Researcher: The target is an OST-HTH/LOTUS domain-containing protein from Bacteroidota.

Target sequence: KKSSKANYDKITSKDIQLISQTIEDLADDDGWAFLGDVGSLLQKKQPNFDSRNYGFAKLTPLISSIDTFEIDKRESGNGRFKLVYVRIQEKKTKKHSRRKRTV

Starting binder: QELSDRELLQILMNIQVNIPGDEEEVREIARFFRGDLYDRVARIVEKEGNEFAERALYYLRYVLKNQ

Folding the sequences together gives this model.
């Protein structure tokens, strides 16, 4: 029989909704949430959730692969590290945004 | 200026969700936490009682041991 690819789950709309709800629960006034907190709450909501199930060693690359989410890396207070923040990106198709319209 | 307990905890949890880009980054993490910062963040994690933070601390111990 054919060998399956690396036995990874596909990212589903249900997964995206779970991550989105988690971000919303933690987001500040600007819509940004620290990804460390998101990871912590995701684990609490769904103990079986693990980025490795989807073929990613850590949460950041998993989130980066999903168009729904936006990553911002912010300097720590001492400037030595980049802390990862996540936001739900506004869903706006840009395919036709360059088309002509009123000025 | 000195990092707050929250900022220090954030750096630890960030290590848990991110992949170090190279060996220099791993060495920088180890250098940063070696000594009393490790003890301080370990105390913060114990006080939190947060399983995710505990996993991050376990990962940090692995990093510190294997550098």
């Amino acid at each position: 029989k054919k060998s399956s690819k690396a036995n990874y789950d596909k990212i589903t709309s249900k997964d995206i909704q779970l991550i989105s709800q988690t971000i919303e629960d933690l987001a500040d006034d600007d819509g940004w949430a620290f990804l460390g907190d998101v990871g912590s709450l995701l684990q609490k909501k769904q103990p079986n959730f693990d980025s490795r199930n989807y073929g990613f060693a850590k949460l950041t690359p998993l989130i980066s692969s999903i168009d729904t989410f936006e990553i911002d890396k912010r300097e720590s207070g001492n400037g030595r590290f980049k802390l990862v923040y996540v936001r739900i990106q506004e869903k706006k198709t840009k395919k036709h945004s360059r088309r002509k319209r009123t000025v | 200026q000195e990092l707050s307990d929250r900022e220090l905890l954030q750096i630890l949890m960030n290590i848990q969700v991110n992949i170090p880009g190279d060996e220099e980054e791993v060495r920088e993490i180890a250098r940063f936490f070696r000594g009393d910062l490790y003890d301080r963040v370990a105390r913060i994690v114990e006080k939190e009682g947060n399983e995710f933070a505990e996993r991050a601390l376990y990962y940090l111990r692995y990093v510190l041991k294997n550098q």

Modeller: Every structure and every verdict on binding here comes from prediction, not measurement.

Researcher: The first candidate changes the binder from M to F at position 13, in helix 1, where methionine rests against the target's F34 and G36. What happens?

Modeller: Predicted affinity decreases sharply. The ring keeps both contacts and adds target S40, but binder N14 loses its packing against target F34. A rigid ring may crowd this part of the interface.

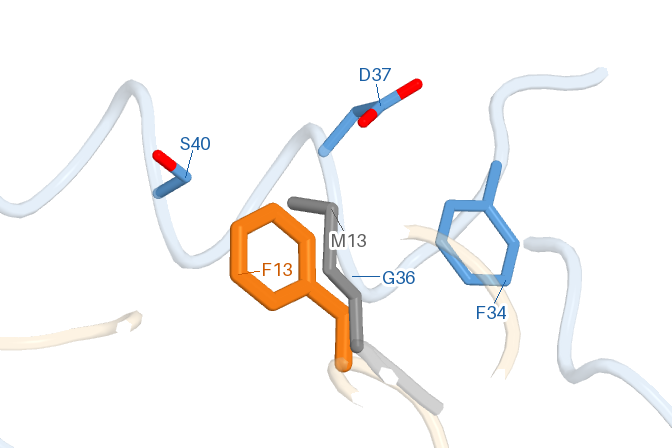
M to F at position 13 is shown near target F34, G36 and S40, with the old side chain gray, the new orange and target residues blue. In every panel, a dashed line is a polar contact in that particular model; only those that persist from model to model count as bonds in the text.

Researcher: What about E to I at position 7 with F to I at position 32? E7, in helix 1, grazes target G77, while F32, in helix 2, lies against target R80 and F81.

Modeller: The pair decreases predicted affinity. I7 has no stable partner, and I32 retains only target F81. Losing the packing on target R80 may matter, though the two effects aren't separated.

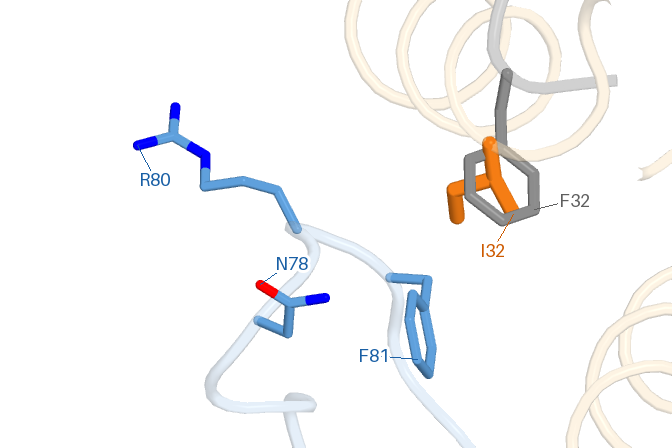
F to I at position 32 appears with target N78, R80 and F81.

Researcher: And F to Q at position 32 alone, replacing that ring against target R80 and F81?

Modeller: Predicted affinity decreases. Glutamine also keeps only target F81, suggesting that a broad ring is useful for spanning both residues.

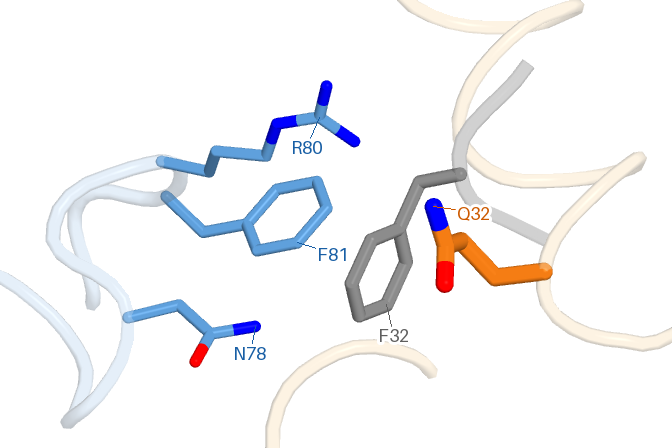
Target N78, R80 and F81 accompany F to Q at position 32.

Researcher: Binder L3, in the opening loop, touches target G77 and N78. How does L to K at position 3 fare?

Modeller: It decreases predicted affinity. Lysine makes no lasting contact, perhaps because its charged tip prefers water to the surface leucine covers.

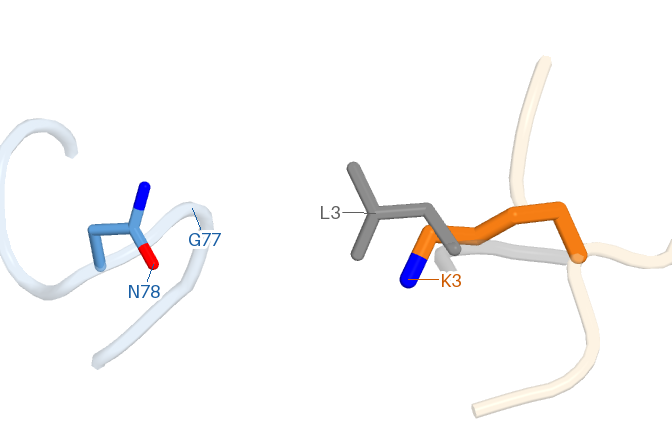
L to K at position 3 is drawn beside target G77 and N78.

Researcher: Next come I to Q at position 11 and N to G at position 14, both in helix 1. I11 meets target S76 and F81. N14 touches target F34 and L83 and hydrogen-bonds to the backbone of target K82 and V84.

Modeller: There is a large decrease in predicted affinity. No reliable pose emerges, so the new contacts are unknown. Lost hydrophobic packing, lost hydrogen bonds or a helix loosened by glycine could each contribute.

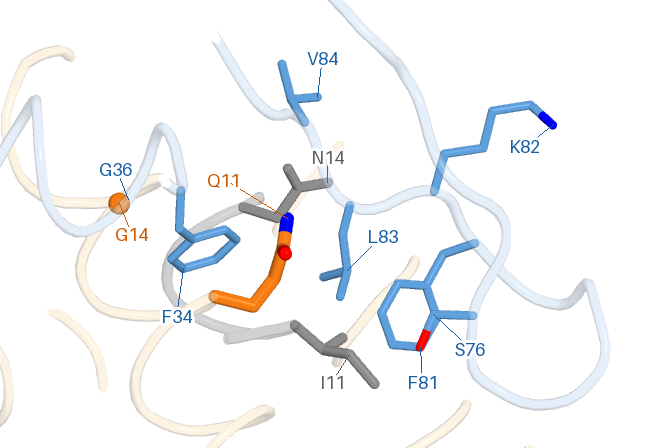
I to Q at position 11 and N to G at position 14 appear with target F34, S76 and F81 through V84.

Researcher: Suppose we combine M to Y at position 13, against target F34 and G36, with F to Y at position 32, against target R80 and F81?

Modeller: Predicted affinity decreases. Both tyrosines keep those partners, but binder N14 loses its packing on target F34 and L83 and its bond to target V84. A ring at 13 may again disturb its neighbor, although Y32 could share the blame.

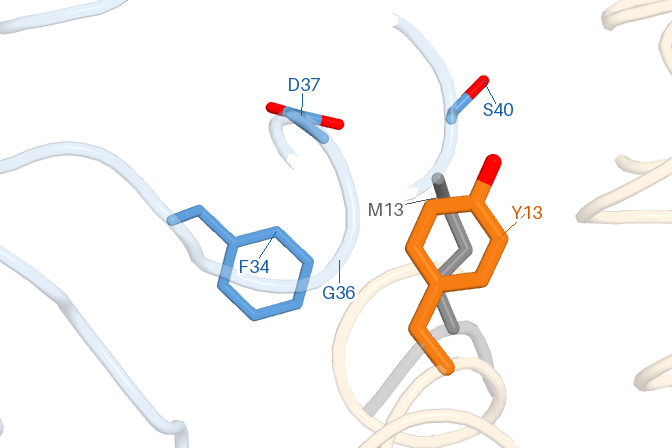
M to Y at position 13 is shown with target F34, G36 and S40.

Researcher: In helix 1, Q10 leans on target F34. What does Q to M at position 10 do?

Modeller: Predicted affinity increases, and this candidate becomes the current lead. Methionine reaches target L83 as well as F34. Its flexible, nonpolar chain probably suits that hydrophobic patch better than an amide does.

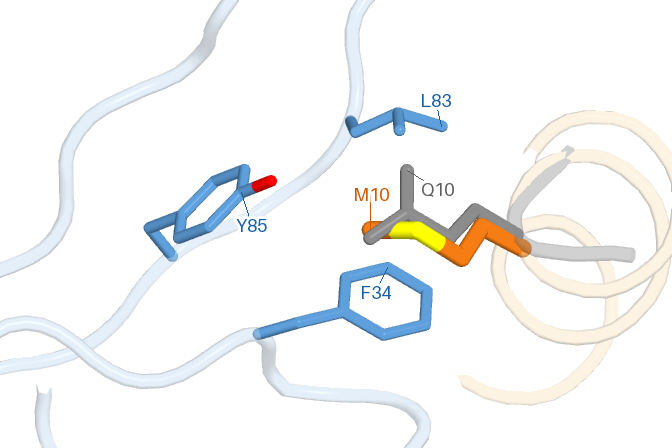
Q to M at position 10 is pictured with target F34, L83 and Y85.

Researcher: On that lead, take I to M at position 19 and E to D at position 28. Loop residue I19 touches target K58. E28, in helix 2, forms a salt bridge with target R80 and contacts target F81.

Modeller: Predicted affinity is essentially unchanged, so neither mutation is kept. M19 still meets target K58, while the shorter D28 hardly reaches either partner. That salt bridge may contribute little, unless methionine offsets its loss.

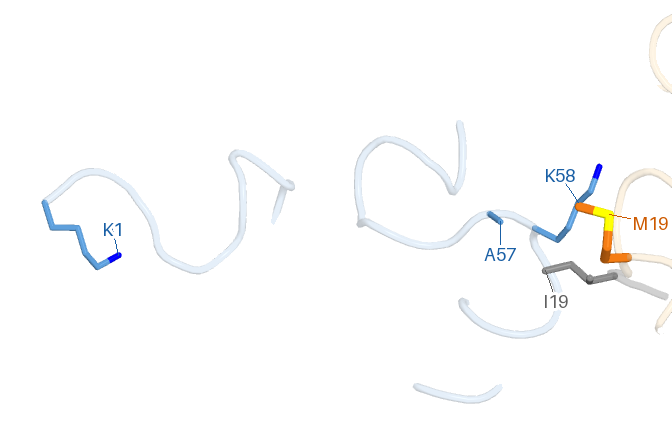
I to M at position 19 appears beside target A57 and K58.

Researcher: How about I to P at position 19 with G to A at position 21? In that loop, I19 contacts target K58 and G21 has no regular partner.

Modeller: Together they increase predicted affinity, joining M10 in the current lead. P19 stays against target K58, which A21 just brushes. Binder E7 and I11 gain packing on target S76, while binder V17 gains target G36 but loses its hydrogen bonds to target T60. A stiffer loop may seat the binder differently, though neither mutation can be credited alone.

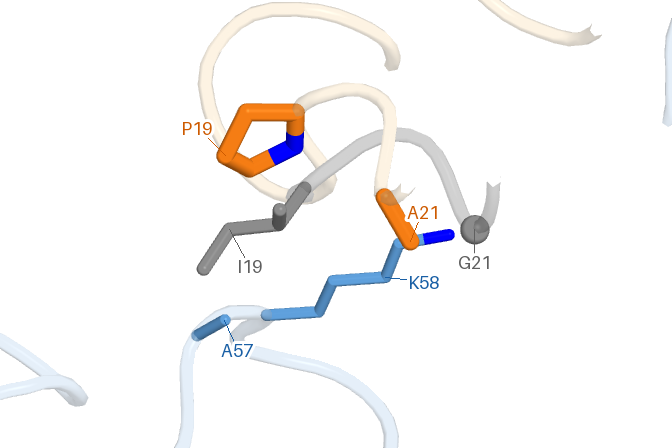
I to P at position 19 and G to A at position 21 appear near target A57 and K58, with the old binder overlaid on the new pose.

Researcher: At the binder's tip, the Q1 backbone hydrogen-bonds to target N78. Does Q to S at position 1 matter?

Modeller: Predicted affinity holds about level, and the current lead stays. Serine also bonds to target N78, which may explain the tolerance.

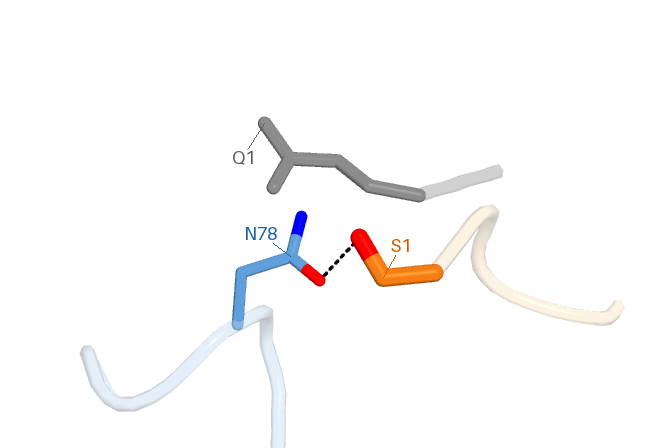
Q to S at position 1 is shown with target N78.

Researcher: In the current lead, F32 covers target G77, R80 and F81. What follows from F to V at position 32?

Modeller: A decrease in predicted affinity. Valine reaches only target F81, and binder E7 and I11 lose packing on target S76. It seems too small to fill the ring's place.

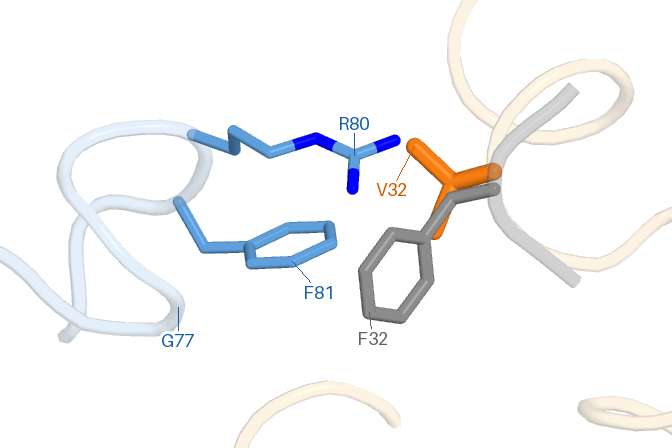
Target G77, R80 and F81 are drawn around F to V at position 32.

Researcher: And I to L at position 11, where isoleucine sits against target S76 and F81?

Modeller: Predicted affinity decreases. Leucine adds target G77 and L83 to those contacts, yet binder N18 loses its packing on target K58 and its bond to the target's L59 backbone. The different branching may shift the helix at a cost elsewhere.

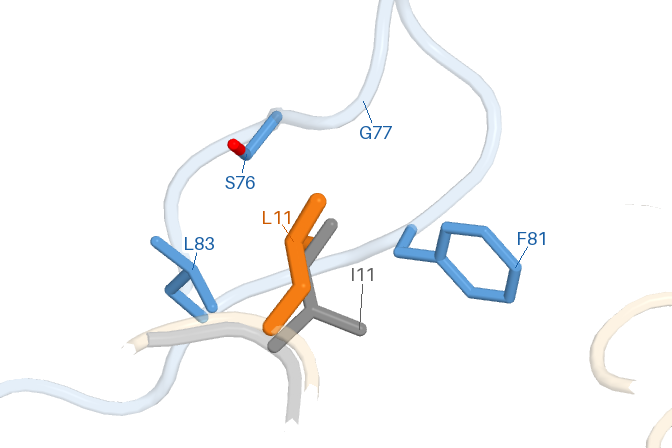
I to L at position 11 appears among target S76, G77, F81 and L83.

Researcher: What about F to L at position 32, exchanging the ring that meets target G77, R80 and F81?

Modeller: This decreases predicted affinity too. Only the contact with target F81 survives at that position, and binder E7 loses its bond to the target's G77 backbone. Hydrophobicity alone apparently cannot replace the flat ring.

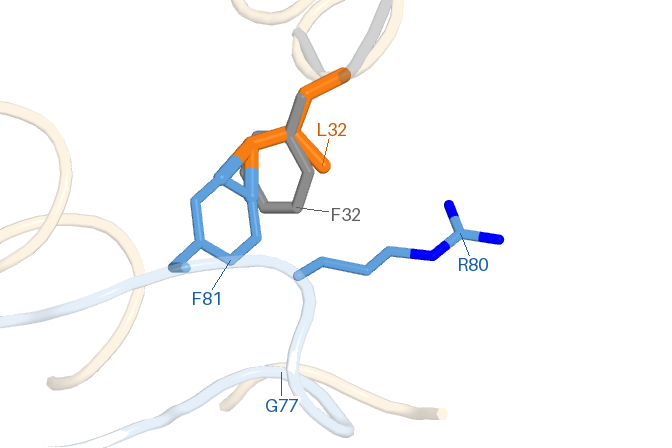
F to L at position 32 is pictured with target G77, R80 and F81.

Researcher: Another candidate pairs N to H at position 18 with F to I at position 52. Loop residue N18 touches target K58 and hydrogen-bonds to target L59 and T60. F52, in helix 4, rests on target G39, S40 and Q43.

Modeller: Predicted affinity stays much the same, and the pair is not carried forward. H18 bonds to target T60 and touches target V84, while I52 loses target Q43. Binder V17 regains its bonds to target T60, so gains and losses may cancel.

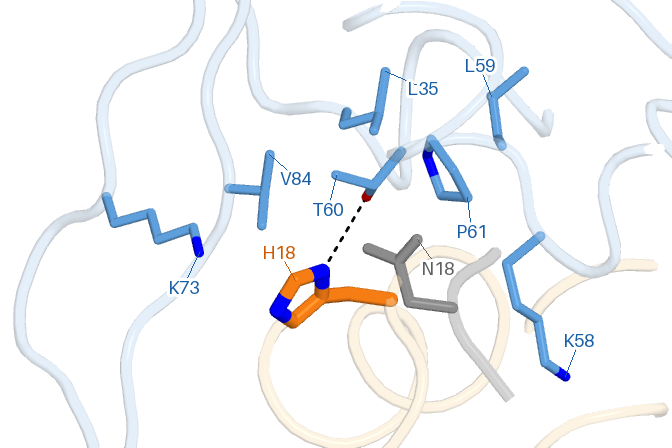
N to H at position 18 is shown with target K58, L59, T60 and V84.

Researcher: Consider I to V at position 11 with F to G at position 32. I11 contacts target S76 and F81, and F32 contacts target G77, R80 and F81.

Modeller: Predicted affinity decreases with this pair. V11 keeps only target F81, and G32 scarcely reaches the target. Both remove bulk around target F81, a plausible cause, and glycine may also weaken helix 2.

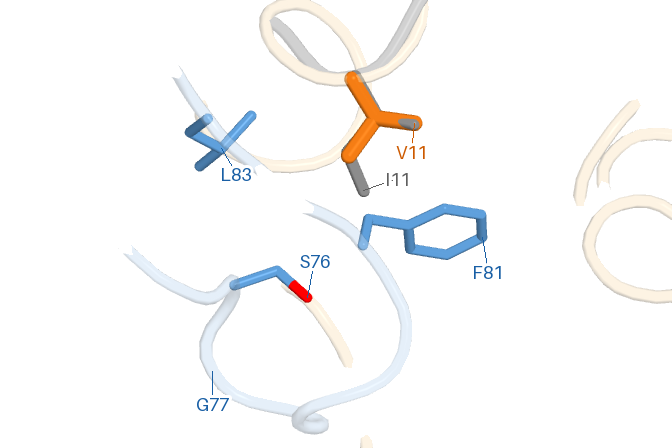
I to V at position 11 appears with target S76, G77, F81 and L83.

Researcher: What does M to S at position 13 do, given methionine's contacts with target F34 and G36?

Modeller: It decreases predicted affinity. Serine touches the same residues, so the contacts don't explain the result.

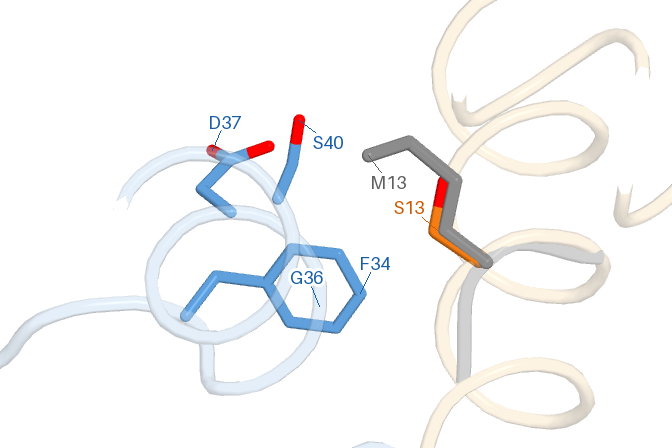
M to S at position 13 is drawn near target F34 and G36.

Researcher: And F to H at position 52, where phenylalanine lies along target G39, S40 and Q43?

Modeller: Here predicted affinity decreases. Histidine contacts only target S40, hydrogen-bonding to its backbone, and binder R55 loses its bond to target Q43. The new polar contact probably fails to repay the lost packing along the target helix.

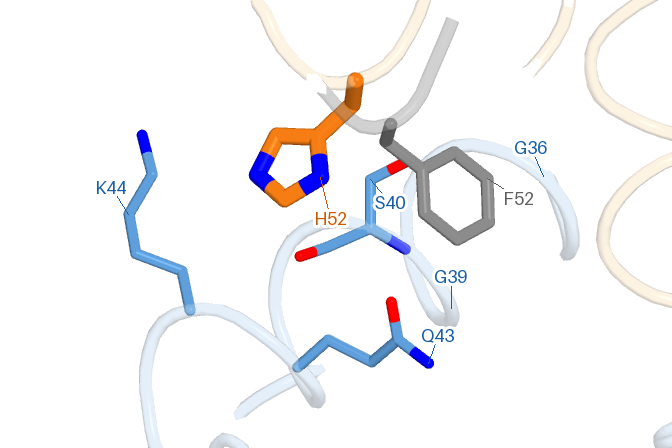
F to H at position 52 appears beside target G39, S40 and Q43.

Researcher: How about R to K at position 55, the helix 4 residue that hydrogen-bonds to target Q43?

Modeller: There is no appreciable change in predicted affinity, so the current lead keeps arginine. Lysine only skims target Q43, suggesting that this bond matters little.

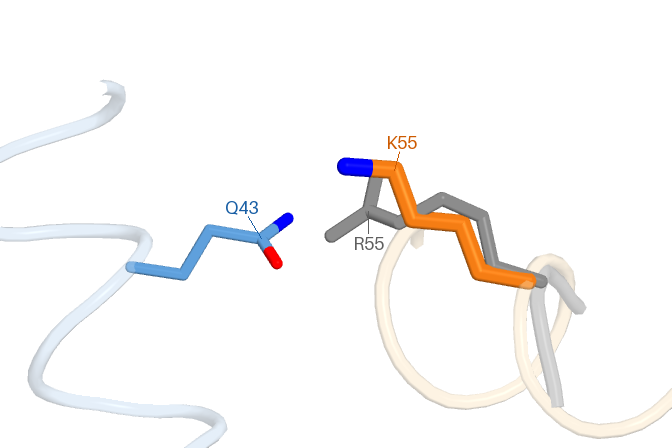
R to K at position 55 is shown with target Q43.

Researcher: What happens with N to W at position 18? Asparagine lies against target K58 and bonds to target L59 and T60.

Modeller: Predicted affinity decreases. Tryptophan settles against target K73 and V84 instead. Binder V17 trades its backbone bond with target L59 for bonds to target T60, and binder E25 loses its salt bridge to target K58. The bulky ring likely displaces the loop.

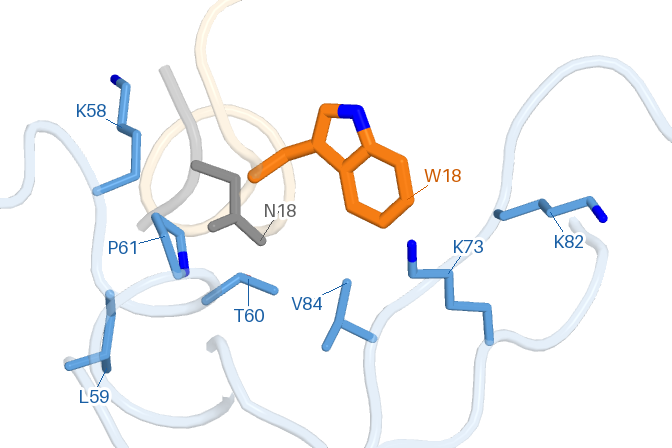
N to W at position 18 appears with target K58, L59, T60, K73 and V84.

Researcher: Which design comes out best overall?

Modeller: The one carrying Q to M at position 10, I to P at position 19 and G to A at position 21. Its predicted affinity is far above the starting binder's, and its interface is modelled with confidence.

Final binder: QELSDRELLMILMNIQVNPPADEEEVREIARFFRGDLYDRVARIVEKEGNEFAERALYYLRYVLKNQ

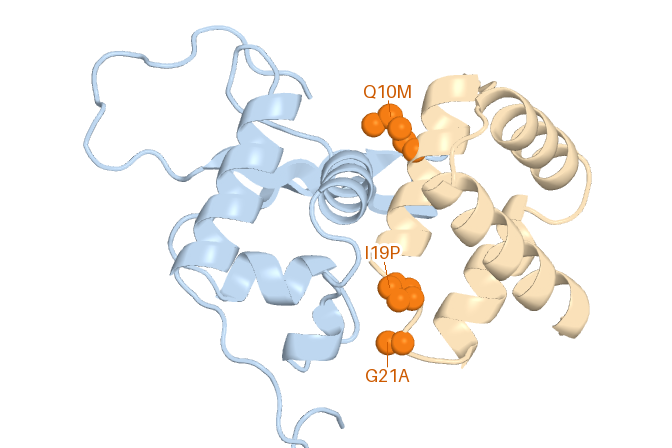
The whole final complex shows the target in pale blue and the binder in pale orange, with side chains that differ from the start as orange spheres.

Researcher: So what does this target want from a binder?

Modeller: The predictions favor flexible, nonpolar methionines at binder positions 10 and 13 against target F34, with isoleucine at 11 and phenylalanine at 32 around target F81. They also favor leucine at binder position 3, phenylalanine over histidine at 52, and proline at 19 together with alanine at 21. Binder N14 and N18 supply compact polar groups that bond to the target backbone, although N14 is never changed alone.

Binder positions 1 and 55, and possibly 28, appear to tolerate similar side chains. The predictions argue against rings or serine at 13, smaller side chains at 32, lysine at 3, tryptophan at 18, and especially glutamine at 11 combined with glycine at 14.